Engineer: The target is methylated-DNA--protein-cysteine methyltransferase from Blattodea.

Target sequence: MVCEKAVEVFTVISPIGEMIMKICPQGLHSLSQSDYICDTNFHPQERQDVVLIGKESGNDKVQKHVEDCIDWLNVYFTNVRHVGCMYMPEICVAREMGSFKERVWIALAKNIGPGQIVSYGELAKMVNSPGAAQAVGNAMATNPLQILVPCHRVIHSDGSLGQYARGKKNSVKNWLLEHEGLRVFNNKVAT

Starting minibinder: MSEYFKDEDEYLSFLSFFLSIQFRKGVEFKDVEEFYAYYEAHASKYESLEEFKKAFLEYLNSL

Predicted starting complex, target first:
């Protein structure tokens, strides 16, 4: 969906390195870890506060969305058990409301909390599309809102983690799951 | 566009808010029309859409 509002780009530093936010006056367009962070250079800093790097917005609505997202992320990284009590950052409306990907992202975020996991097939069933596991995988790969839409919690039915960011950030997926209290060994969630 | 919004920006803000709350447990509105009906029934309590949003989020957090 194309929003016609001016989008501003913000960089924060976080426990998982730099994250990029794209925000307009209506809300958040995307949230992602910087593309150049990958398995070979990922060095998490557990005690790093989420902090804006660079200039604030001159638009009060945009600046509020930035601050809400930073506040949410700080609770996620420092007190994950309470992140569900935070005000969700506002998300800019997509004109594709009701699309399969949007239904999958909503179902995932709504029902699968920190420390929980779901398989691709189970998630497909939750959106009344049994047998659509491949399409769910595609929705995970195109997730615009990392962490807020917790695609790192989606794994294979045999317990293996699968890929994150098309295989470039598998160590990040591992770290996020362990941050949430899961134990990961040999690319599988230990039950 | 609804007659309860002063301009397109306010309507888009309402739609963005409806999308955003879909990610939370406790939200049982079938579609945006059902949420609009809820807003319409409660809007006179608030001086602005932003005051309504704040109150609605506090309600969700109390669940």
């Amino acid at each position: 969906m194309v929003c016609e509002k001016a989008v501003e780009v913000f960089t924060v530093i976080s426990p998982i390195g730099e994250m990029i936010m794209k925000i307009c006056p209506q809300g958040l367009h995307s949230l992602s870890q910087s593309d150049y962070i990958c398995d070979t250079n990922f060095h998490p800093q557990e005690r790093q506060d989420v902090v804006l790097i660079g200039k604030e917005s001159g638009n009060d609505k945009v600046q509020k969305h930035v601050e809400d997202c930073i506040d949410w992320l700080n609770v996620y990284f420092t007190n994950v058990r309470h992140v569900g009590c935070m005000y969700m950052p506002e998300i800019c409306v997509a004109r594709e409301m009701g699309s399969f990907k949007e239904r999958v992202w909503i179902a995932l975020a709504k029902n699968i909390g920190p420390g929980q996991i779901v398989s691709y097939g189970e998630l497909a069933k939750m959106v009344n599309s049994p047998g659509a596991a491949q399409a769910v995988g595609n929705a995970m790969a195109t997730n615009p809102l990392q962490i807020l839409v917790p695609c790192h919690r989606v794994i294979h039915s045999d317990g293996s983690l699968g890929q994150y960011a098309r295989g470039k950030k598998n160590s990040v997926k591992n770290w996020l799951l362990e941050h949430e209290g899961l134990r990961v060994f040999n690319n599988k969630v230990a039950t | 566009m609804s007659e309860y919004f002063k301009d397109e920006d306010e309507y888009l803000s309402f739609l963005s808010f409806f999308l955003s709350i879909q990610f939370r447990k406790g939200v049982e509105f079938k579609d945006v029309e059902e949420f609009y009906a809820y807003y319409e029934a409660h809007a006179s309590k608030y001086e602005s859409l932003e005051e309504f949003k704040k109150a609605f989020l506090e309600y969700l957090n109390s669940l």

Analyst: All structures and effects discussed here are model predictions, with no experimental test behind them.

Engineer: With the starting binder as the template, what does p.Ser16Gln do in helix 1?

Analyst: Predicted affinity falls sharply. The binder's Ser16 hydrogen-bonds to the backbone of target Val93, whereas the variant has no reliable docked position. Glutamine is also polar, but probably too long to make that close contact.

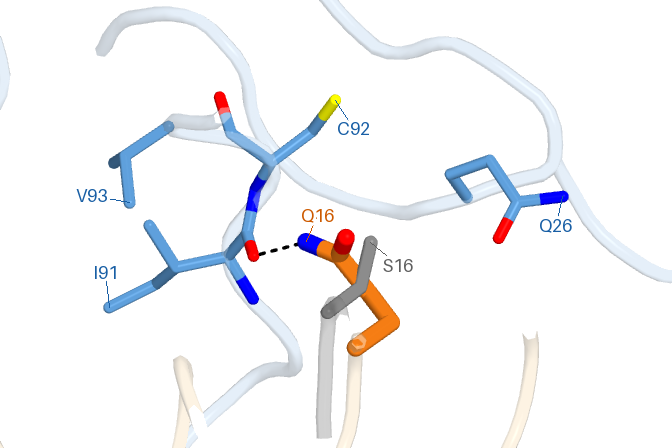
The p.Ser16Gln site with target Gln26, Ile91, Cys92 and Val93, showing the old side chain in gray, the new in orange and the target in blue. In every panel, a dashed line is a polar contact in that particular model; the description keeps to bonds found in a majority of the models.

Engineer: What about p.Phe17Pro, next door?

Analyst: It is computed to be strongly unfavorable. Phe17 only grazes target Glu90, yet the variant cannot be placed with confidence. Proline lacks the backbone NH that a helix needs, so it may distort helix 1.

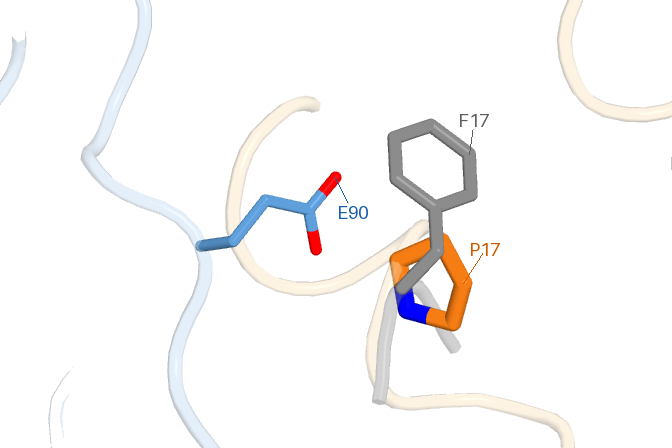
The p.Phe17Pro edit beside target Glu90.

Engineer: How does p.Leu57Val fare in helix 3?

Analyst: Predicted affinity is essentially unchanged, so the template stays. Either side chain rests against target Tyr87. Elsewhere, binder Asn61 loses its packing on Tyr87, while binder Leu12 picks up target Met1.

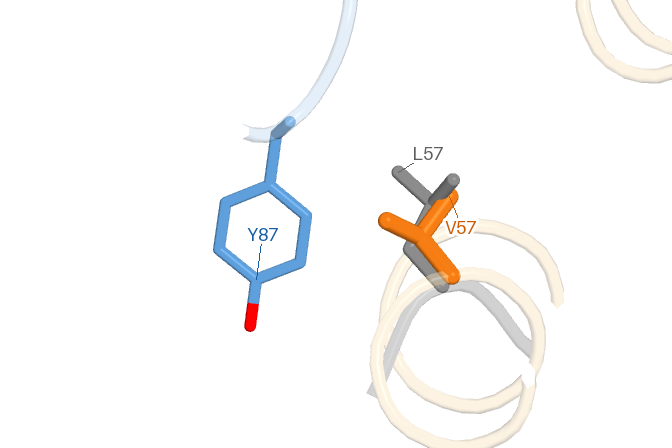
The p.Leu57Val edit with target Tyr87.

Engineer: And p.Leu15Pro, in helix 1?

Analyst: The calculation disfavors it. Leu15 only brushes target Val93 and Met97, but with proline the binding mode becomes uncertain. A disturbed helix is a likelier cause than the loss of those light contacts.

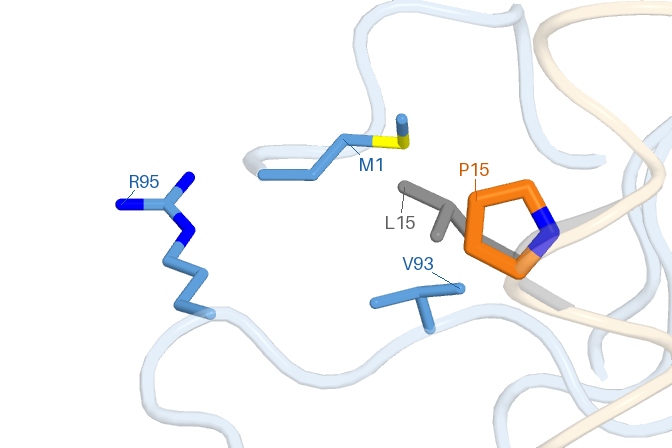
The p.Leu15Pro edit near target Met1, Val93 and Arg95.

Engineer: Suppose p.Leu15Phe and p.Ser20Asn in helix 1 are combined with p.Lys25Tyr in the following loop?

Analyst: Predicted affinity drops steeply, and no dependable complex emerges. In the template, Ser20 sits against target Glu90 and hydrogen-bonds to the Ile91 backbone, while Lys25 lies against target Lys110. Asparagine might misalign that bond, but the three edits cannot be judged separately.

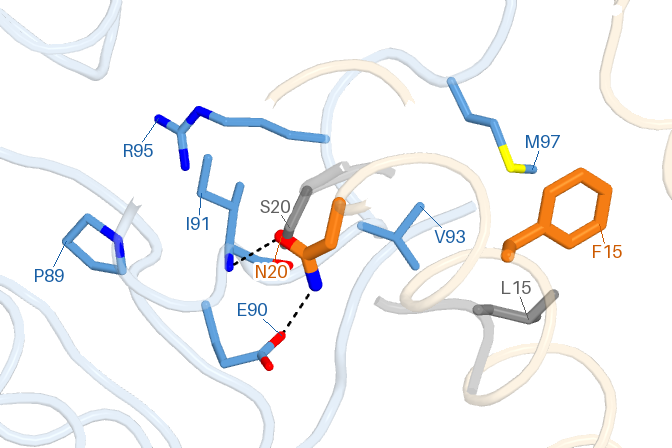
The p.Ser20Asn and p.Leu15Phe edits with target Glu90, Ile91, Val93 and Met97.

Engineer: What happens with p.Leu19Ile in helix 1?

Analyst: It is computed to be about neutral and is not kept. Leu19 packs against target Ile91, Val93, Met97 and Glu102. Isoleucine retains only Val93 and Met97, while binder Leu12 gains target Met1. This largely hydrophobic patch seems to tolerate either shape.

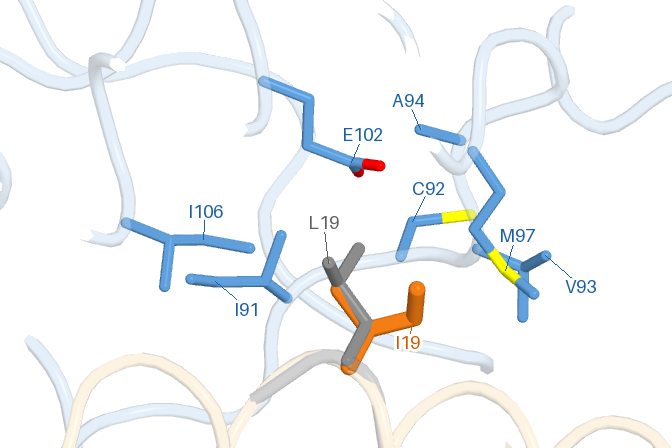
The p.Leu19Ile edit among target Ile91, Val93, Met97 and Glu102.

Engineer: What does p.Ser16Phe give?

Analyst: The calculation strongly disfavors it and finds no convincing docking. Phenylalanine cannot replace serine's hydrogen bond to target Val93, and its ring probably crowds that loop.

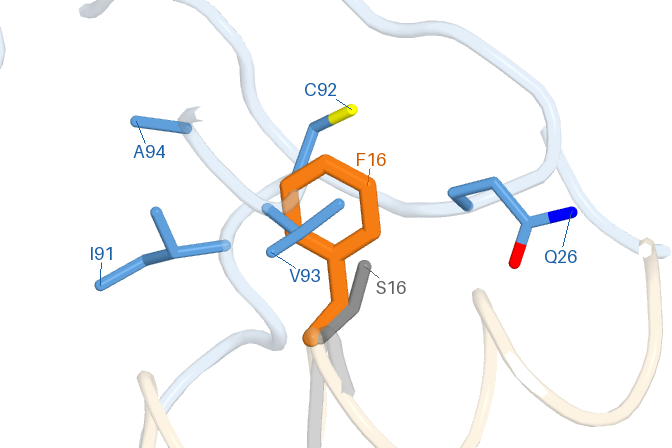
The p.Ser16Phe variant overlaid on the template's pose, with target Gln26, Ile91, Cys92 and Val93.

Engineer: How about p.Phe17Leu, p.Lys25Glu and p.Asn61Gln together?

Analyst: The combination is computed to be highly unfavorable, leaving the binder's placement unresolved. The original residues contact target Glu90 (lightly), Lys110 and Tyr87, respectively. Glutamate near Lys110 might seem complementary in charge, so the contacts offer no clear explanation or single culprit.

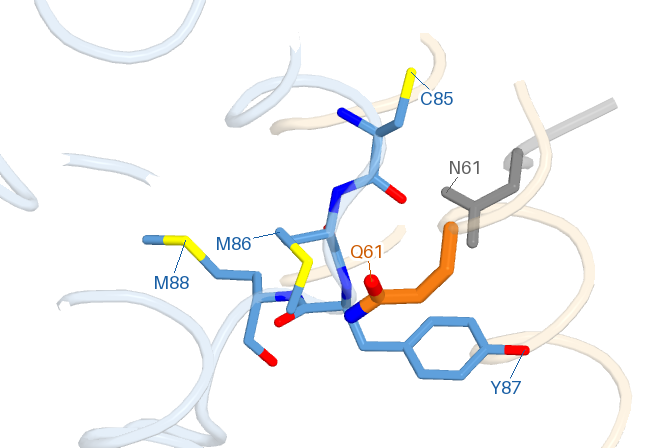
The p.Asn61Gln edit overlaid on the template's pose, with target Cys85, Met86, Tyr87 and Met88.

Engineer: What is the effect of p.Glu58Gln in helix 3?

Analyst: Predicted affinity holds about level, and the template stands. Both residues just skim target Tyr87, so the negative charge appears to matter little here.

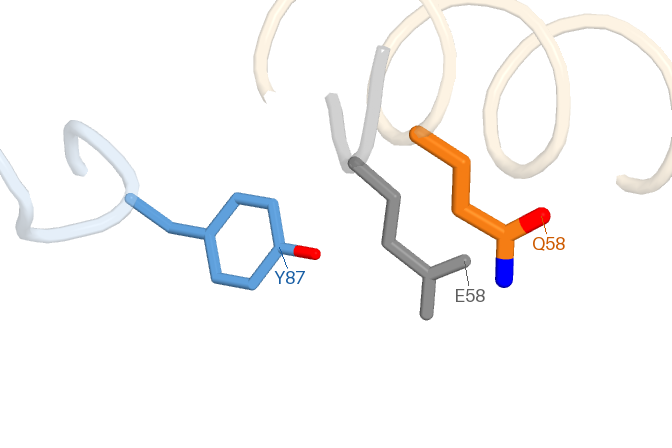
The p.Glu58Gln edit beside target Tyr87.

Engineer: And p.Leu15Trp?

Analyst: The calculation neither favors nor disfavors it, so it is not adopted. Where leucine made glancing contacts, tryptophan packs against target Met1 and Met97. Binder Tyr11 and Leu12 also reach Met1, while binder Phe23 loses target Trp105. There seems to be room for bulk, but added contact need not bring a net gain.

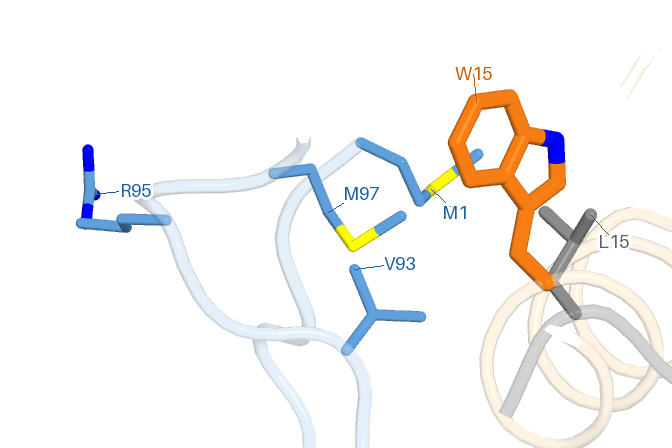
The p.Leu15Trp edit with target Met1, Val93, Arg95 and Met97.

Engineer: What follows from p.Ser13Leu, p.Gln22Val and p.Phe23Leu, all in helix 1?

Analyst: Predicted affinity falls a long way, with no trustworthy pose. In the template, Ser13 has a backbone hydrogen bond with target Gln26, and Gln22 leans on Ile106. Phe23 nestles among target Met88, Ile91, Trp105, Ile106, Ala109 and Val149. Leucine could underfill that hydrophobic pocket, though this variant does not isolate its effect.

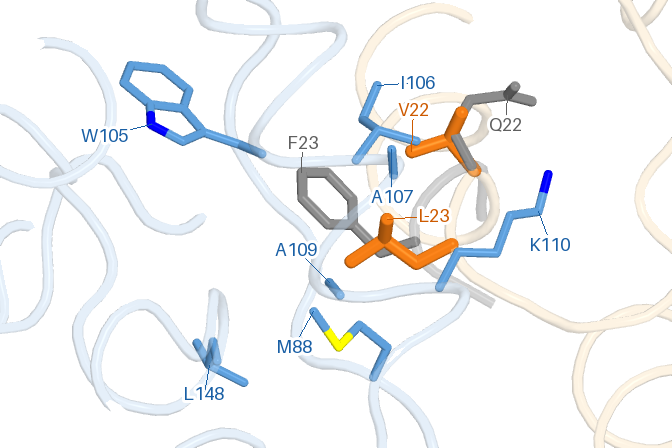
The p.Phe23Leu and p.Gln22Val edits overlaid on the template's pose, with target Met88, Trp105, Ile106 and Ala109.

Engineer: What about p.Ser16Leu?

Analyst: It is computed to be very unfavorable, and the docking is uncertain. Leucine is smaller than phenylalanine, but it still outgrows serine and has no hydroxyl to offer the backbone of target Val93.

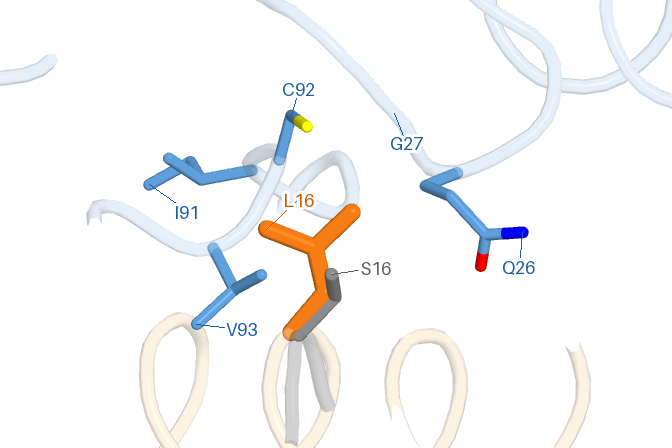
The p.Ser16Leu variant overlaid on the template's pose, with target Gln26, Ile91, Cys92 and Val93.

Engineer: How do p.Leu15Tyr, p.Gln22Asp and p.Glu58Phe do as a set?

Analyst: They are heavily disfavored by the calculation, which settles on no credible complex. Leu15 and Glu58 make only marginal contacts, whereas Gln22 packs against target Ile106. A charged aspartate could suit that nonpolar neighbor poorly and weaken the helix, but the other edits may contribute.

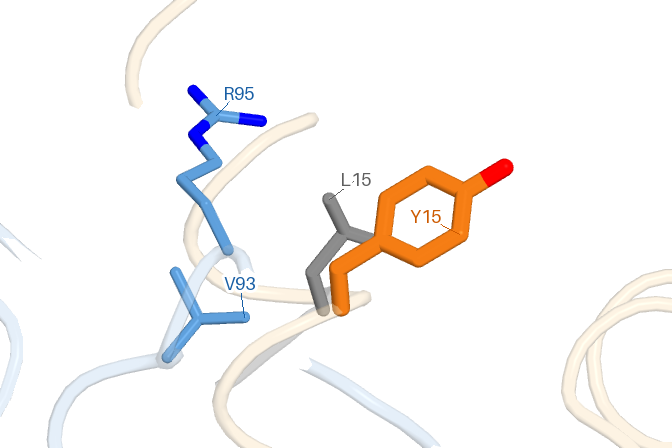
The p.Leu15Tyr edit near target Val93 and Arg95.

Engineer: And p.Ser16Val?

Analyst: Predicted affinity plunges, again without a well-defined pose. Even compact valine cannot stand in for serine against target Val93. Taken with glutamine, phenylalanine and leucine, this suggests that the site needs small size, a well-placed hydroxyl, or both.

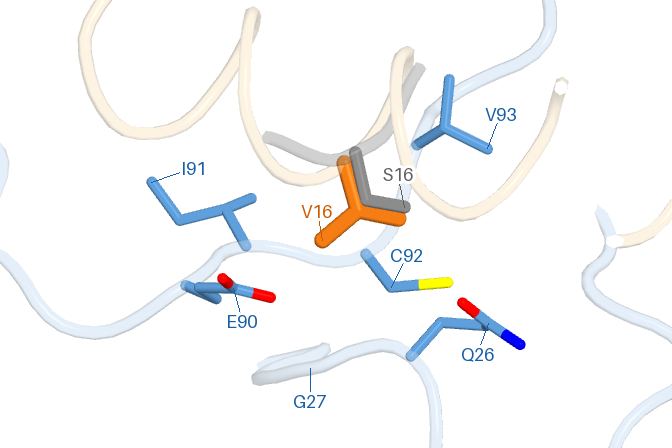
The p.Ser16Val variant overlaid on the template's pose, with target Gln26, Ile91, Cys92 and Val93.

Engineer: What does p.Ser20Thr do?

Analyst: Predicted affinity rises greatly, and this variant becomes the template. Like serine, threonine packs against target Glu90 and hydrogen-bonds to the Ile91 backbone. Elsewhere, binder Asp9 gains a backbone hydrogen bond with target Gln26, and Leu12 reaches target Met1 and Cys3, while Phe23 loses Trp105. The added methyl may steady the hydroxyl and help seat the helix, although the unchanged local contacts do not account for so large a gain.

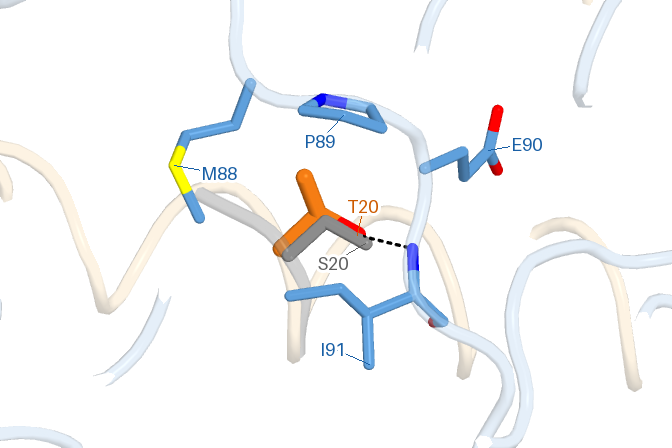
The p.Ser20Thr edit with target Met88, Pro89, Glu90 and Ile91.

Engineer: On that template, what about p.Arg24Tyr, in the loop after helix 1?

Analyst: It is favored by the calculation and joins Thr20 in the template. Arg24 hardly reaches target Tyr87 and Lys110. Tyrosine packs against target Met88 and hydrogen-bonds to its backbone, though binder Asn61 loses a hydrogen bond to Tyr87. A rigid ring tipped with a hydroxyl plausibly suits a spot offering both a greasy side chain and exposed backbone.

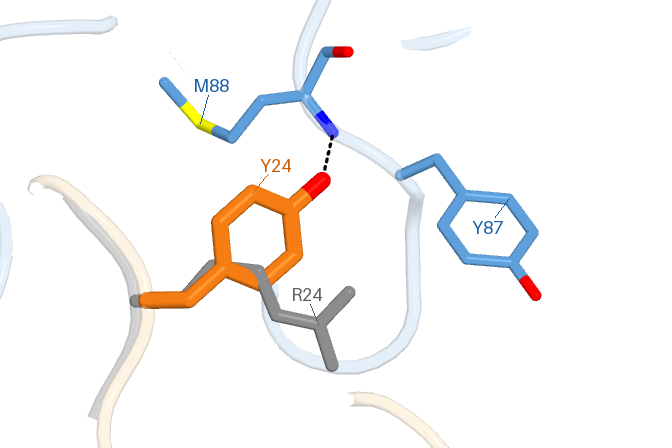
The p.Arg24Tyr edit with target Tyr87 and Met88.

Engineer: What comes of adding p.Lys25Pro in that loop, p.Ala43Lys in helix 2 and p.Asn61Arg in helix 3?

Analyst: Together they are computed to be favorable, and all three are carried forward. Pro25 keeps only a faint touch on target Lys110, and position 43 has no persistent target contact before or after. Asn61 packed against target Tyr87; arginine does too, while also packing on Cys85 and hydrogen-bonding to the backbones of Gly84, Cys85 and Met86.

Its long reach and multiple donors suit the carbonyls exposed where a target helix ends. That is a plausible source of the gain, but proline might also stiffen the binder's loop, and no variant separates these effects.

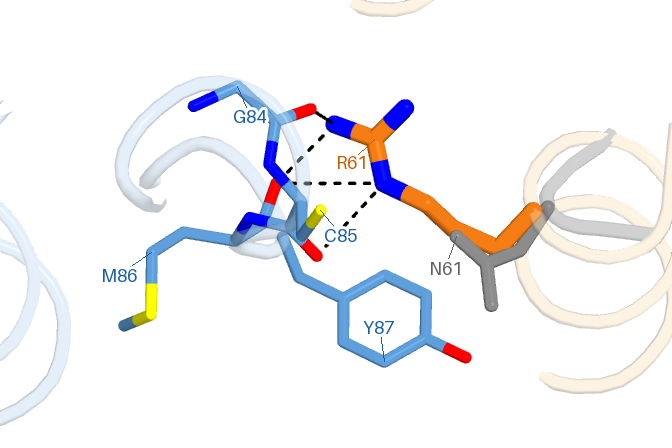
The p.Asn61Arg edit with target Gly84, Cys85, Met86 and Tyr87.

Engineer: Which design is best overall?

Analyst: The one carrying p.Ser20Thr, p.Arg24Tyr, p.Lys25Pro, p.Ala43Lys and p.Asn61Arg. Its predicted affinity is far above that of the starting binder, and its interface is modelled with confidence.

Best design: MSEYFKDEDEYLSFLSFFLTIQFYPGVEFKDVEEFYAYYEAHKSKYESLEEFKKAFLEYLRSL

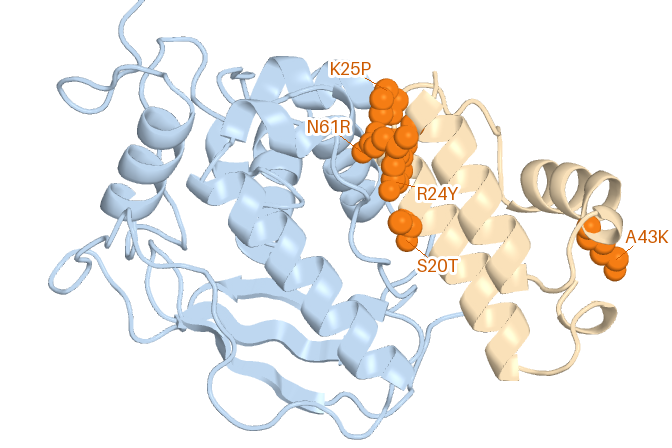
The whole final complex, with the target in pale blue, the binder in pale orange and side chains that differ from the start as orange spheres.

Engineer: So what does this target want from a binder?

Analyst: The predictions favor hydrogen bonds to the target's exposed backbone from Gly84 to Val93. On the binder, that means serine at 16, threonine at 20, tyrosine at 24 and, less certainly, arginine at 61.

Hydrophobic packing accompanies those bonds: binder Phe23 in the pocket around target Met88, Ile91 and Ile106, leucine or isoleucine at 19, and leucine or valine at 57 against target Tyr87. Binder Leu12 covers the target's N-terminal residues. The model also retains salt bridges from binder Asp9 to target Lys5 and from binder Lys53 to target Glu90, though no edit probes them.

Tryptophan at binder position 15 and glutamine at 58 are tolerated without computed benefit. The predictions argue against proline at 15 or 17 within helix 1 and against larger or nonpolar replacements for Ser16. Changes to Gln22 and Phe23 also warrant caution, although they are disfavored only in combination with other edits.